Scientist: What surface of the target does this binder cover?

Colleague: It covers a largely hydrophobic patch, made of an exposed strand and the helices and loops beside it, on a Bug family tripartite tricarboxylate transporter substrate binding protein from Pseudomonadota. The structures and binding outcomes we discuss are all computed, not measured.

Scientist: The target sequence is MTQTPNTLRRALTMAALAVLGLGTTLASHAQAWPTKPIRIVVGFAPGGTTDVLARLMAQNLTDTLGQTVVIDNKPGASGNIAAAEVARAAPDGYTFLIAPTSVETA

The starting binder, with 66 residues, is QKEIIRLAPDAIDKNGNPVNPGEFRSPKIPATMRIIYRAFKSRPLPGVSRIRLDEDANYIEFEVDQ

Predicted complex (target, then binder):
Amino acid sequence: MTQTPNTLRRALTMAALAVLGLGTTLASHAQAWPTKPIRIVVGFAPGGTTDVLARLMAQNLTDTLGQTVVIDNKPGASGNIAAAEVARAAPDGYTFLIAPTSVETA
Amino acid sequence: QKEIIRLAPDAIDKNGNPVNPGEFRSPKIPATMRIIYRAFKSRPLPGVSRIRLDEDANYIEFEVDQ
């Protein structure tokens, strides 16, 4: 019972370390982006080069960023339907268009 | 022959350029694109031989080996 001062100091030290650990965890999660799922819009049929690449991107970003990445196939009008949807979306970094750069495909 | 594909935070026109991002860019988009670019640099995508971030136009360009 004569060890009360050392026991109290050790308890306060362990409590301080726990608070620091908790604070560190909260700071690590305070990343400004992304804080919700991300959507990649694909204007072409599944199984093409663009779709395959979009799926690989989604896996990478989910693993590295910790948010779900959803592939949204919007085929039609040679990709123009997908482009129009992304153009209407908020420019906030949660909606992306993936498209080939062929100049002959309008 | 390699295919060129772009990922952009806004619509891309028929020439492969962003429709609105250069004119109505959110201040957050450039930092977002850099985070994505670094993710793809750190874990390269299979079948992609080169990636390039265009900070002025806000897209990432991929050279795909098929």

How do they fit together?

Colleague: The binder's first strand pairs with the target's backbone at Leu97, Ala99 and Thr101. Its helix lies across the target's Trp33, Met57, Leu61 and Phe96, and the following loop reaches Leu56, Asn60 and Asp63.

Scientist: Each step changes the best design so far. Does I4V+L45M gain or lose affinity?

Colleague: Neither; predicted affinity is about unchanged, so the changes are dropped. On the binder's first strand, Val4 loses isoleucine's packing against the target's Thr101 but keeps the backbone hydrogen bonds. In the loop, Met45 covers the target's Leu56 and Met57 as leucine does.

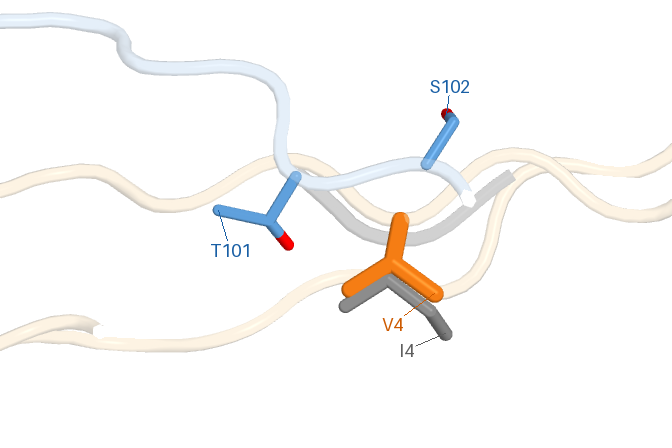
I4V beside the target's Thr101 and Ser102, with the old side chain gray, the new one orange and target residues blue. Only one of the repeated predictions is pictured each time, with dashes for its possible hydrogen bonds; only those that persist from model to model count as bonds in the text.

Scientist: Would F40V strengthen the binder's grip?

Colleague: No, modelled binding stays roughly where it was, and we keep phenylalanine. From the binder's helix, Phe40 touches the target's Met57, Asn60 and Leu61, while valine reaches only Met57. Nearby contacts rearrange, and the large ring appears dispensable.

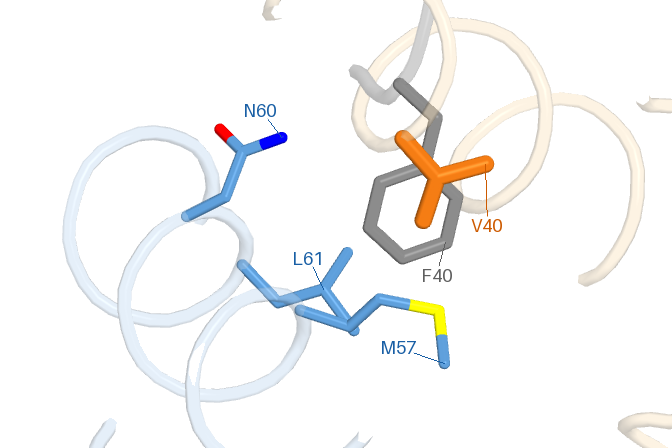
F40V with the target's Met57, Asn60 and Leu61.

Scientist: Is N20P+Y37F an improvement?

Colleague: No, it's predicted to be on par and isn't kept. The binder's loop residue Asn20 only grazes the target's Ala87, and proline makes no lasting contact. Helix position 37 makes none with either ring, so little changes at the interface.

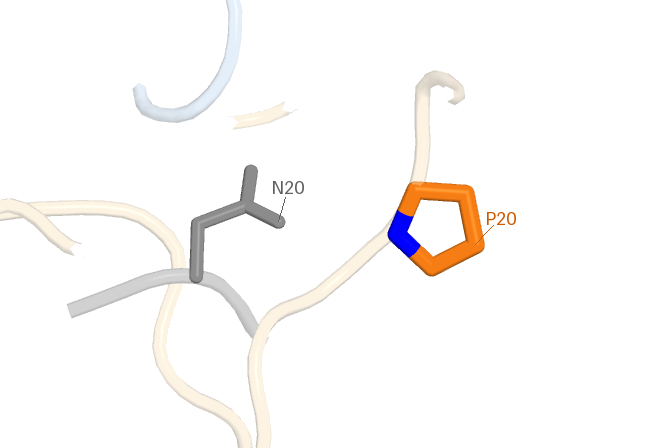
N20P, with the old binder laid onto the new pose and no target residue close enough to draw.

Scientist: What's the binding verdict on P9Q?

Colleague: Indifferent: no real change is predicted, so proline stays. At this position in the binder's first strand, both residues rest against the target's Phe96. That contact doesn't seem to need proline's rigid ring.

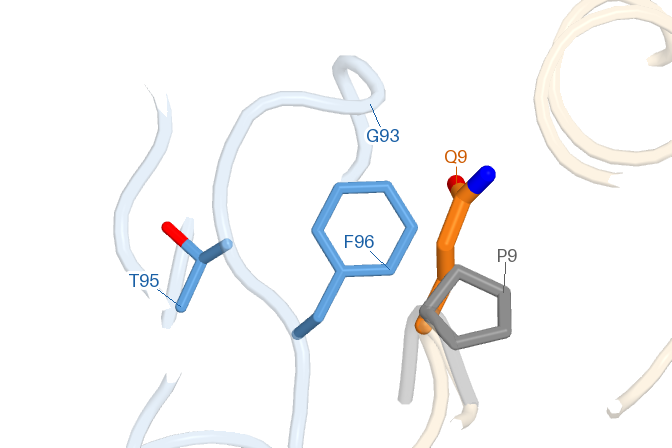
P9Q with the target's Gly93, Thr95 and Phe96.

Scientist: Does L7R gain or lose affinity?

Colleague: It loses a great deal of predicted affinity and is discarded. Leu7, on the binder's first strand, nestles against the target's Met57 and Phe96. With arginine, the binder can't be placed reliably, so there are no new contacts to trust. The likely problem is burying a long, charged side chain among nonpolar ones.

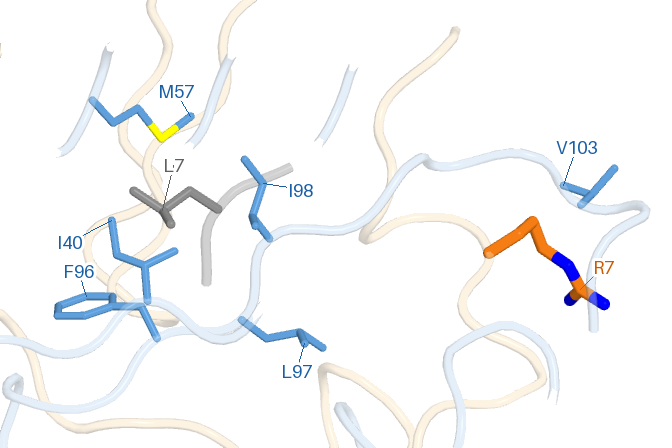
L7R laid onto the earlier design's pose, with target residues including Ile40, Met57, Phe96 and Ile98.

Scientist: Would I36Y+V64N strengthen the grip?

Colleague: No, the pair weakens the modelled grip and is dropped. Ile36 in the binder's helix touches the target's Trp33, Leu61 and Phe96. Tyrosine keeps those, adds Ile38 and Leu65, and hydrogen-bonds to the backbone of Gly93. On the binder's third strand, Val64 skims the target's Thr49 and Leu53, and asparagine only Thr49. The added contacts don't explain the loss. Tyrosine may crowd the site, or asparagine may suit the strand poorly.

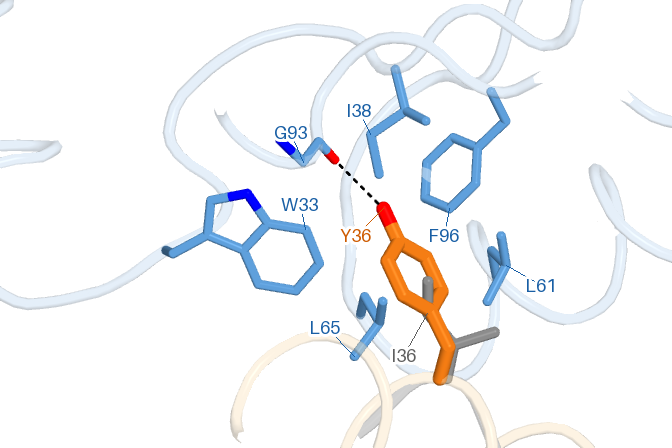
I36Y with the target's Trp33, Ile38, Leu61, Leu65, Gly93 and Phe96.

Scientist: Is I29M an improvement?

Colleague: No, it's computed to be on par, so isoleucine remains. This binder helix position trades contact with the target's Pro91 and Asp92 for Gly93. The binder's Arg25 gains hydrogen bonds to the target's backbone, while its Ile36 loses contact with the target's Leu61. The gains and losses may cancel.

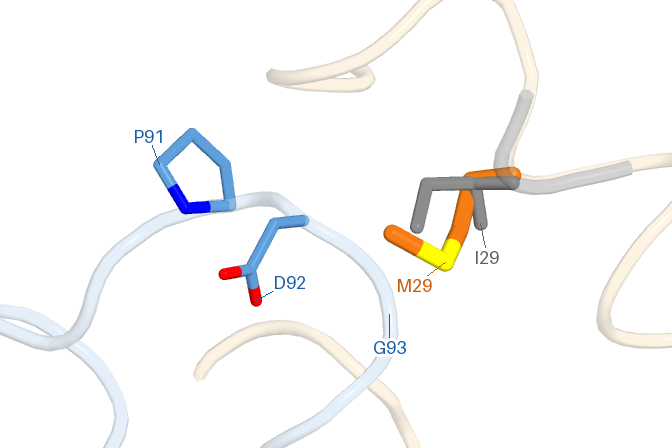
I29M with the target's Pro91, Asp92 and Gly93.

Scientist: What's the verdict on L7D+R43H?

Colleague: Unfavorable: much weaker predicted binding, and neither change is kept. The binder's Asp7 still touches the target's Phe96 but loses Met57. In the loop, His43 keeps a backbone hydrogen bond to the target's Asn60 but loses arginine's salt bridge with Asp63 and contact with Thr64. The binder shifts, breaking strand pairing with the target's Ala99 and Thr101. Given L7R, I suspect the charge at position 7, though histidine may contribute.

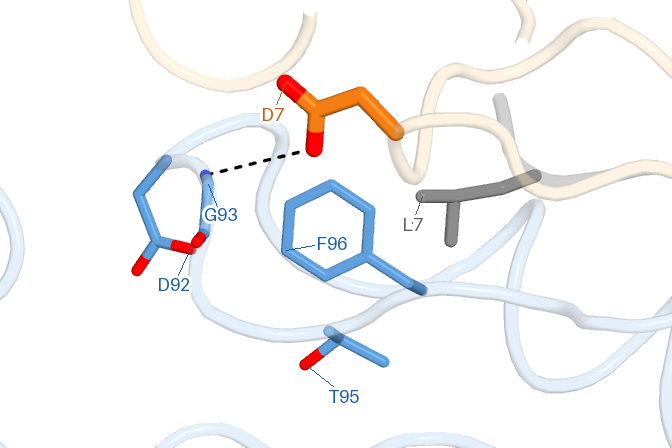
L7D with the target's Asp92, Gly93, Thr95 and Phe96, the old binder laid onto the new pose.

Scientist: Does A8L+D10S gain or lose affinity?

Colleague: It gains predicted affinity and becomes the best design so far. On the binder's strand, Leu8 keeps alanine's backbone pairing with the target's Leu97 and adds side-chain packing against it. Just beyond, Asp10 makes only glancing contacts, whereas Ser10 touches the target's Ala89, hydrogen-bonds to the backbone of Ala90 and pairs backbone to backbone with Thr95. A small, neutral hydroxyl plausibly fits there better than a carboxylate, but either change could be responsible.

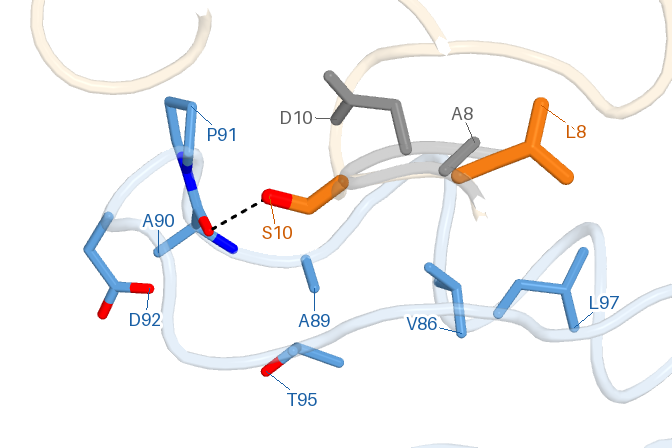
A8L+D10S with target residues including Ala89, Ala90, Thr95 and Leu97.

Scientist: With those carried forward, would L8F+L45Y strengthen the grip?

Colleague: No, the predicted grip weakens, so both leucines stay. The binder's Phe8 contacts the target's Leu97 as leucine does. Tyr45 keeps the target's Leu56 but trades Met57 for packing and a hydrogen bond with Asn60. Its binder neighbours lose contacts too: Arg43 with the target's Asn60, and Pro46 with Leu56. That suggests tyrosine disturbs the loop, although it isn't tested alone.

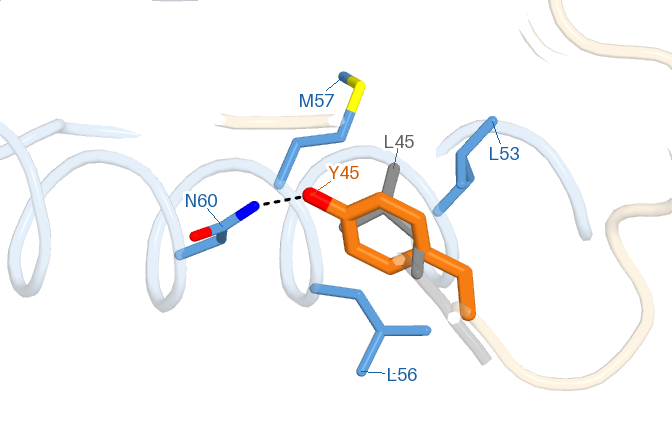
L45Y with the target's Leu53, Leu56, Met57 and Asn60.

Scientist: Is I4Y+L8W an improvement?

Colleague: No, it's on par in the predictions and is set aside. The binder's Tyr4 stays hydrogen-bonded to the target's Thr101 through its backbone but no longer packs there. Trp8 meets the target's Leu97 just as leucine does. Position 8 apparently has room for a large ring, with no evident reward.

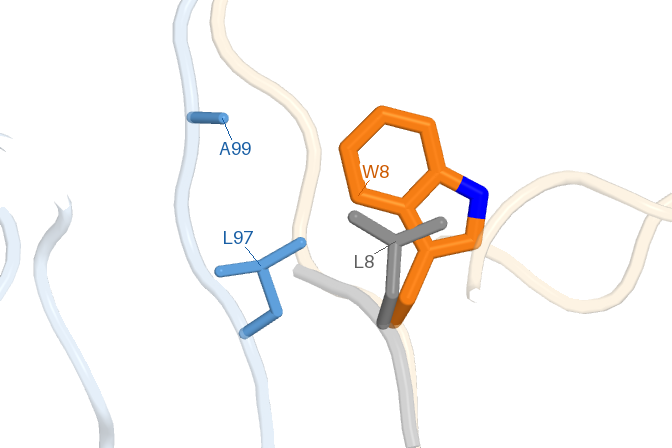
L8W with the target's Leu97 and Ala99.

Scientist: What's the verdict on F40N+R43S?

Colleague: Unfavorable: weaker computed binding, so we keep neither. Both binder positions let go of the target, giving up phenylalanine's packing on Met57, Asn60 and Leu61 and arginine's contacts with Asn60, Asp63 and Thr64. The binder shifts, and its Ile35 and Ile36 leave the target's Trp33. Since valine is tolerated at 40, the cause may be polarity there, the missing arginine, or both.

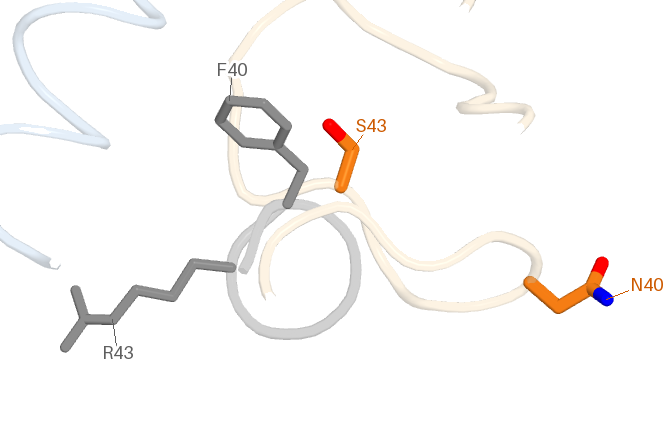
F40N+R43S, with the old binder laid onto the new pose and no target residue close enough to draw.

Scientist: Does I29L+F40Y gain or lose affinity?

Colleague: It loses predicted affinity and is dropped. The binder's Leu29 lacks isoleucine's contacts with the target's Pro91 and Asp92. Tyr40 keeps phenylalanine's packing and adds a hydrogen bond to the backbone of the target's Met57. The lost contacts may matter, or the hydroxyl may cost more to pull out of water than its bond repays.

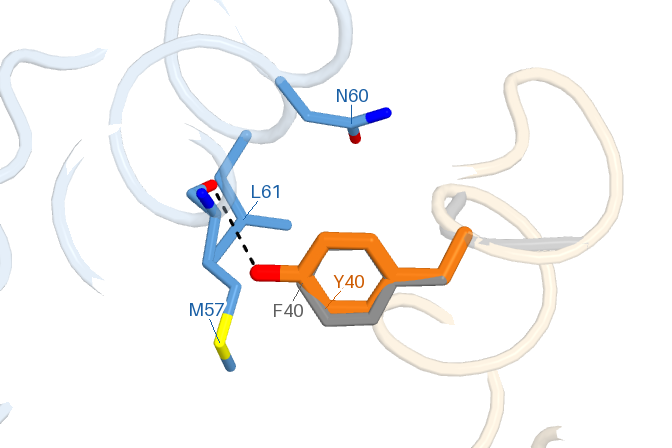
F40Y with the target's Met57, Asn60 and Leu61.

Scientist: Would I36V strengthen the grip?

Colleague: No, expected binding stays about the same, and isoleucine is retained. The binder's shorter Val36 holds on to the target's Trp33 but no longer reaches Leu61 or Phe96. As at position 40, a smaller nonpolar side chain seems sufficient.

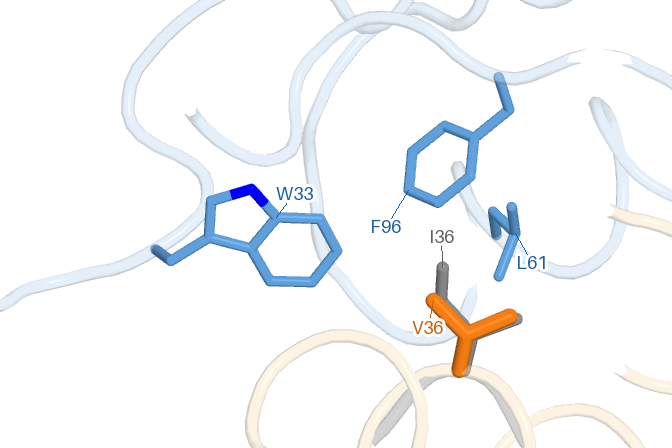
I36V with the target's Trp33, Leu61 and Phe96.

Scientist: Is A11D an improvement?

Colleague: Yes, it's a predicted improvement and becomes the best design so far. In the binder's loop, Ala11 has a backbone hydrogen bond with the target's Ala87. Asp11 loses it and merely brushes Pro91, while the binder's Ser10 comes away from the target's Ala89. These contacts don't account for the gain; aspartate might favor a different loop shape.

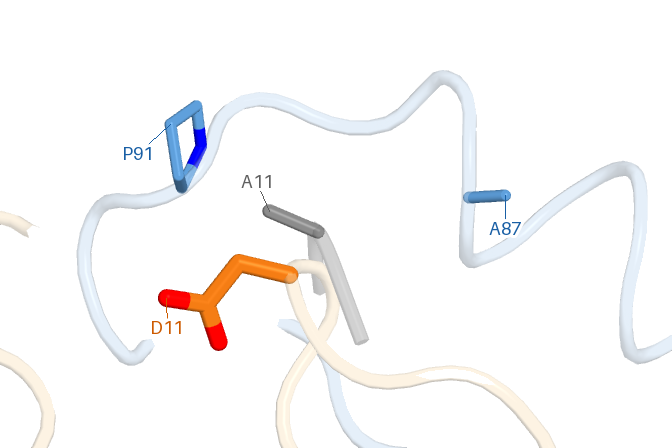
A11D with the target's Ala87 and Pro91.

Scientist: What's the verdict on S42K+A57L?

Colleague: Favorable: stronger predicted binding, so both are carried forward. Neither the binder's helix position 42 nor its loop position 57 has a stable target contact before or after, and its Ala39 loses contact with the target's Asn60 and Thr64. Any benefit is presumably indirect, perhaps through the binder's fold or charge, and can't be assigned to either change.

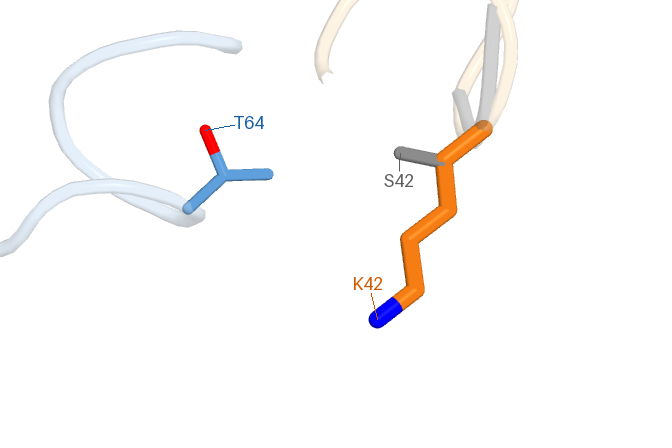
S42K with the target's Thr64.

Scientist: Which design is best overall?

Colleague: The one carrying A8L+D10S+A11D+S42K+A57L, which has a confidently modelled interface and is predicted to bind far better than the start. Its sequence is QKEIIRLLPSDIDKNGNPVNPGEFRSPKIPATMRIIYRAFKKRPLPGVSRIRLDEDLNYIEFEVDQ

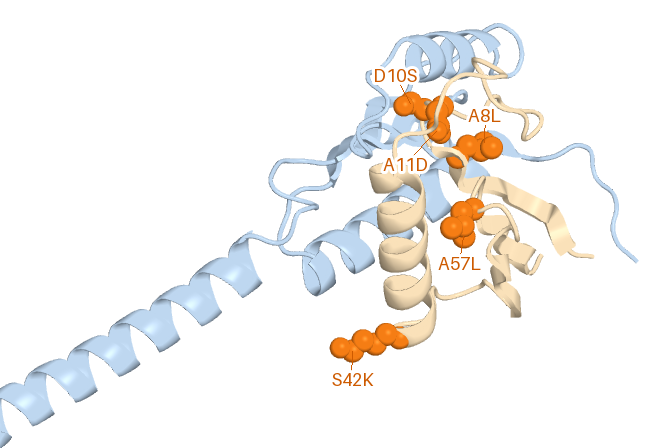
The whole final complex, with the target pale blue, the binder pale orange and side chains that differ from the start as orange spheres.

Scientist: So what does this target want from a binder?

Colleague: The predictions favor a strand whose positions 4, 6 and 8 pair with the target's Thr101, Ala99 and Leu97. Between them, the binder's Ile5 covers the target's Leu53 and Ile98, and Leu7 covers Met57 and Phe96. They also favor leucine at 8 together with serine at 10, which bonds to the target's Ala90 backbone, followed by aspartate at 11. Lys42 with Leu57 helps as a pair, without touching the target.

Along the binder's helix and following loop, they favor nonpolar side chains at 36, 40 and 45, facing the target's Trp33, Leu56, Met57 and Leu61, with valine tolerated at 36 or 40. Arg43 seems worth keeping, though it is never changed alone and its salt bridge is absent from the final model.

Above all, the predictions argue against charge at binder position 7. They also caution against stripping 40 and 43 together, and against tyrosine at 36, 40 or 45, where each variant forms a new hydrogen bond yet fares worse, always alongside another change.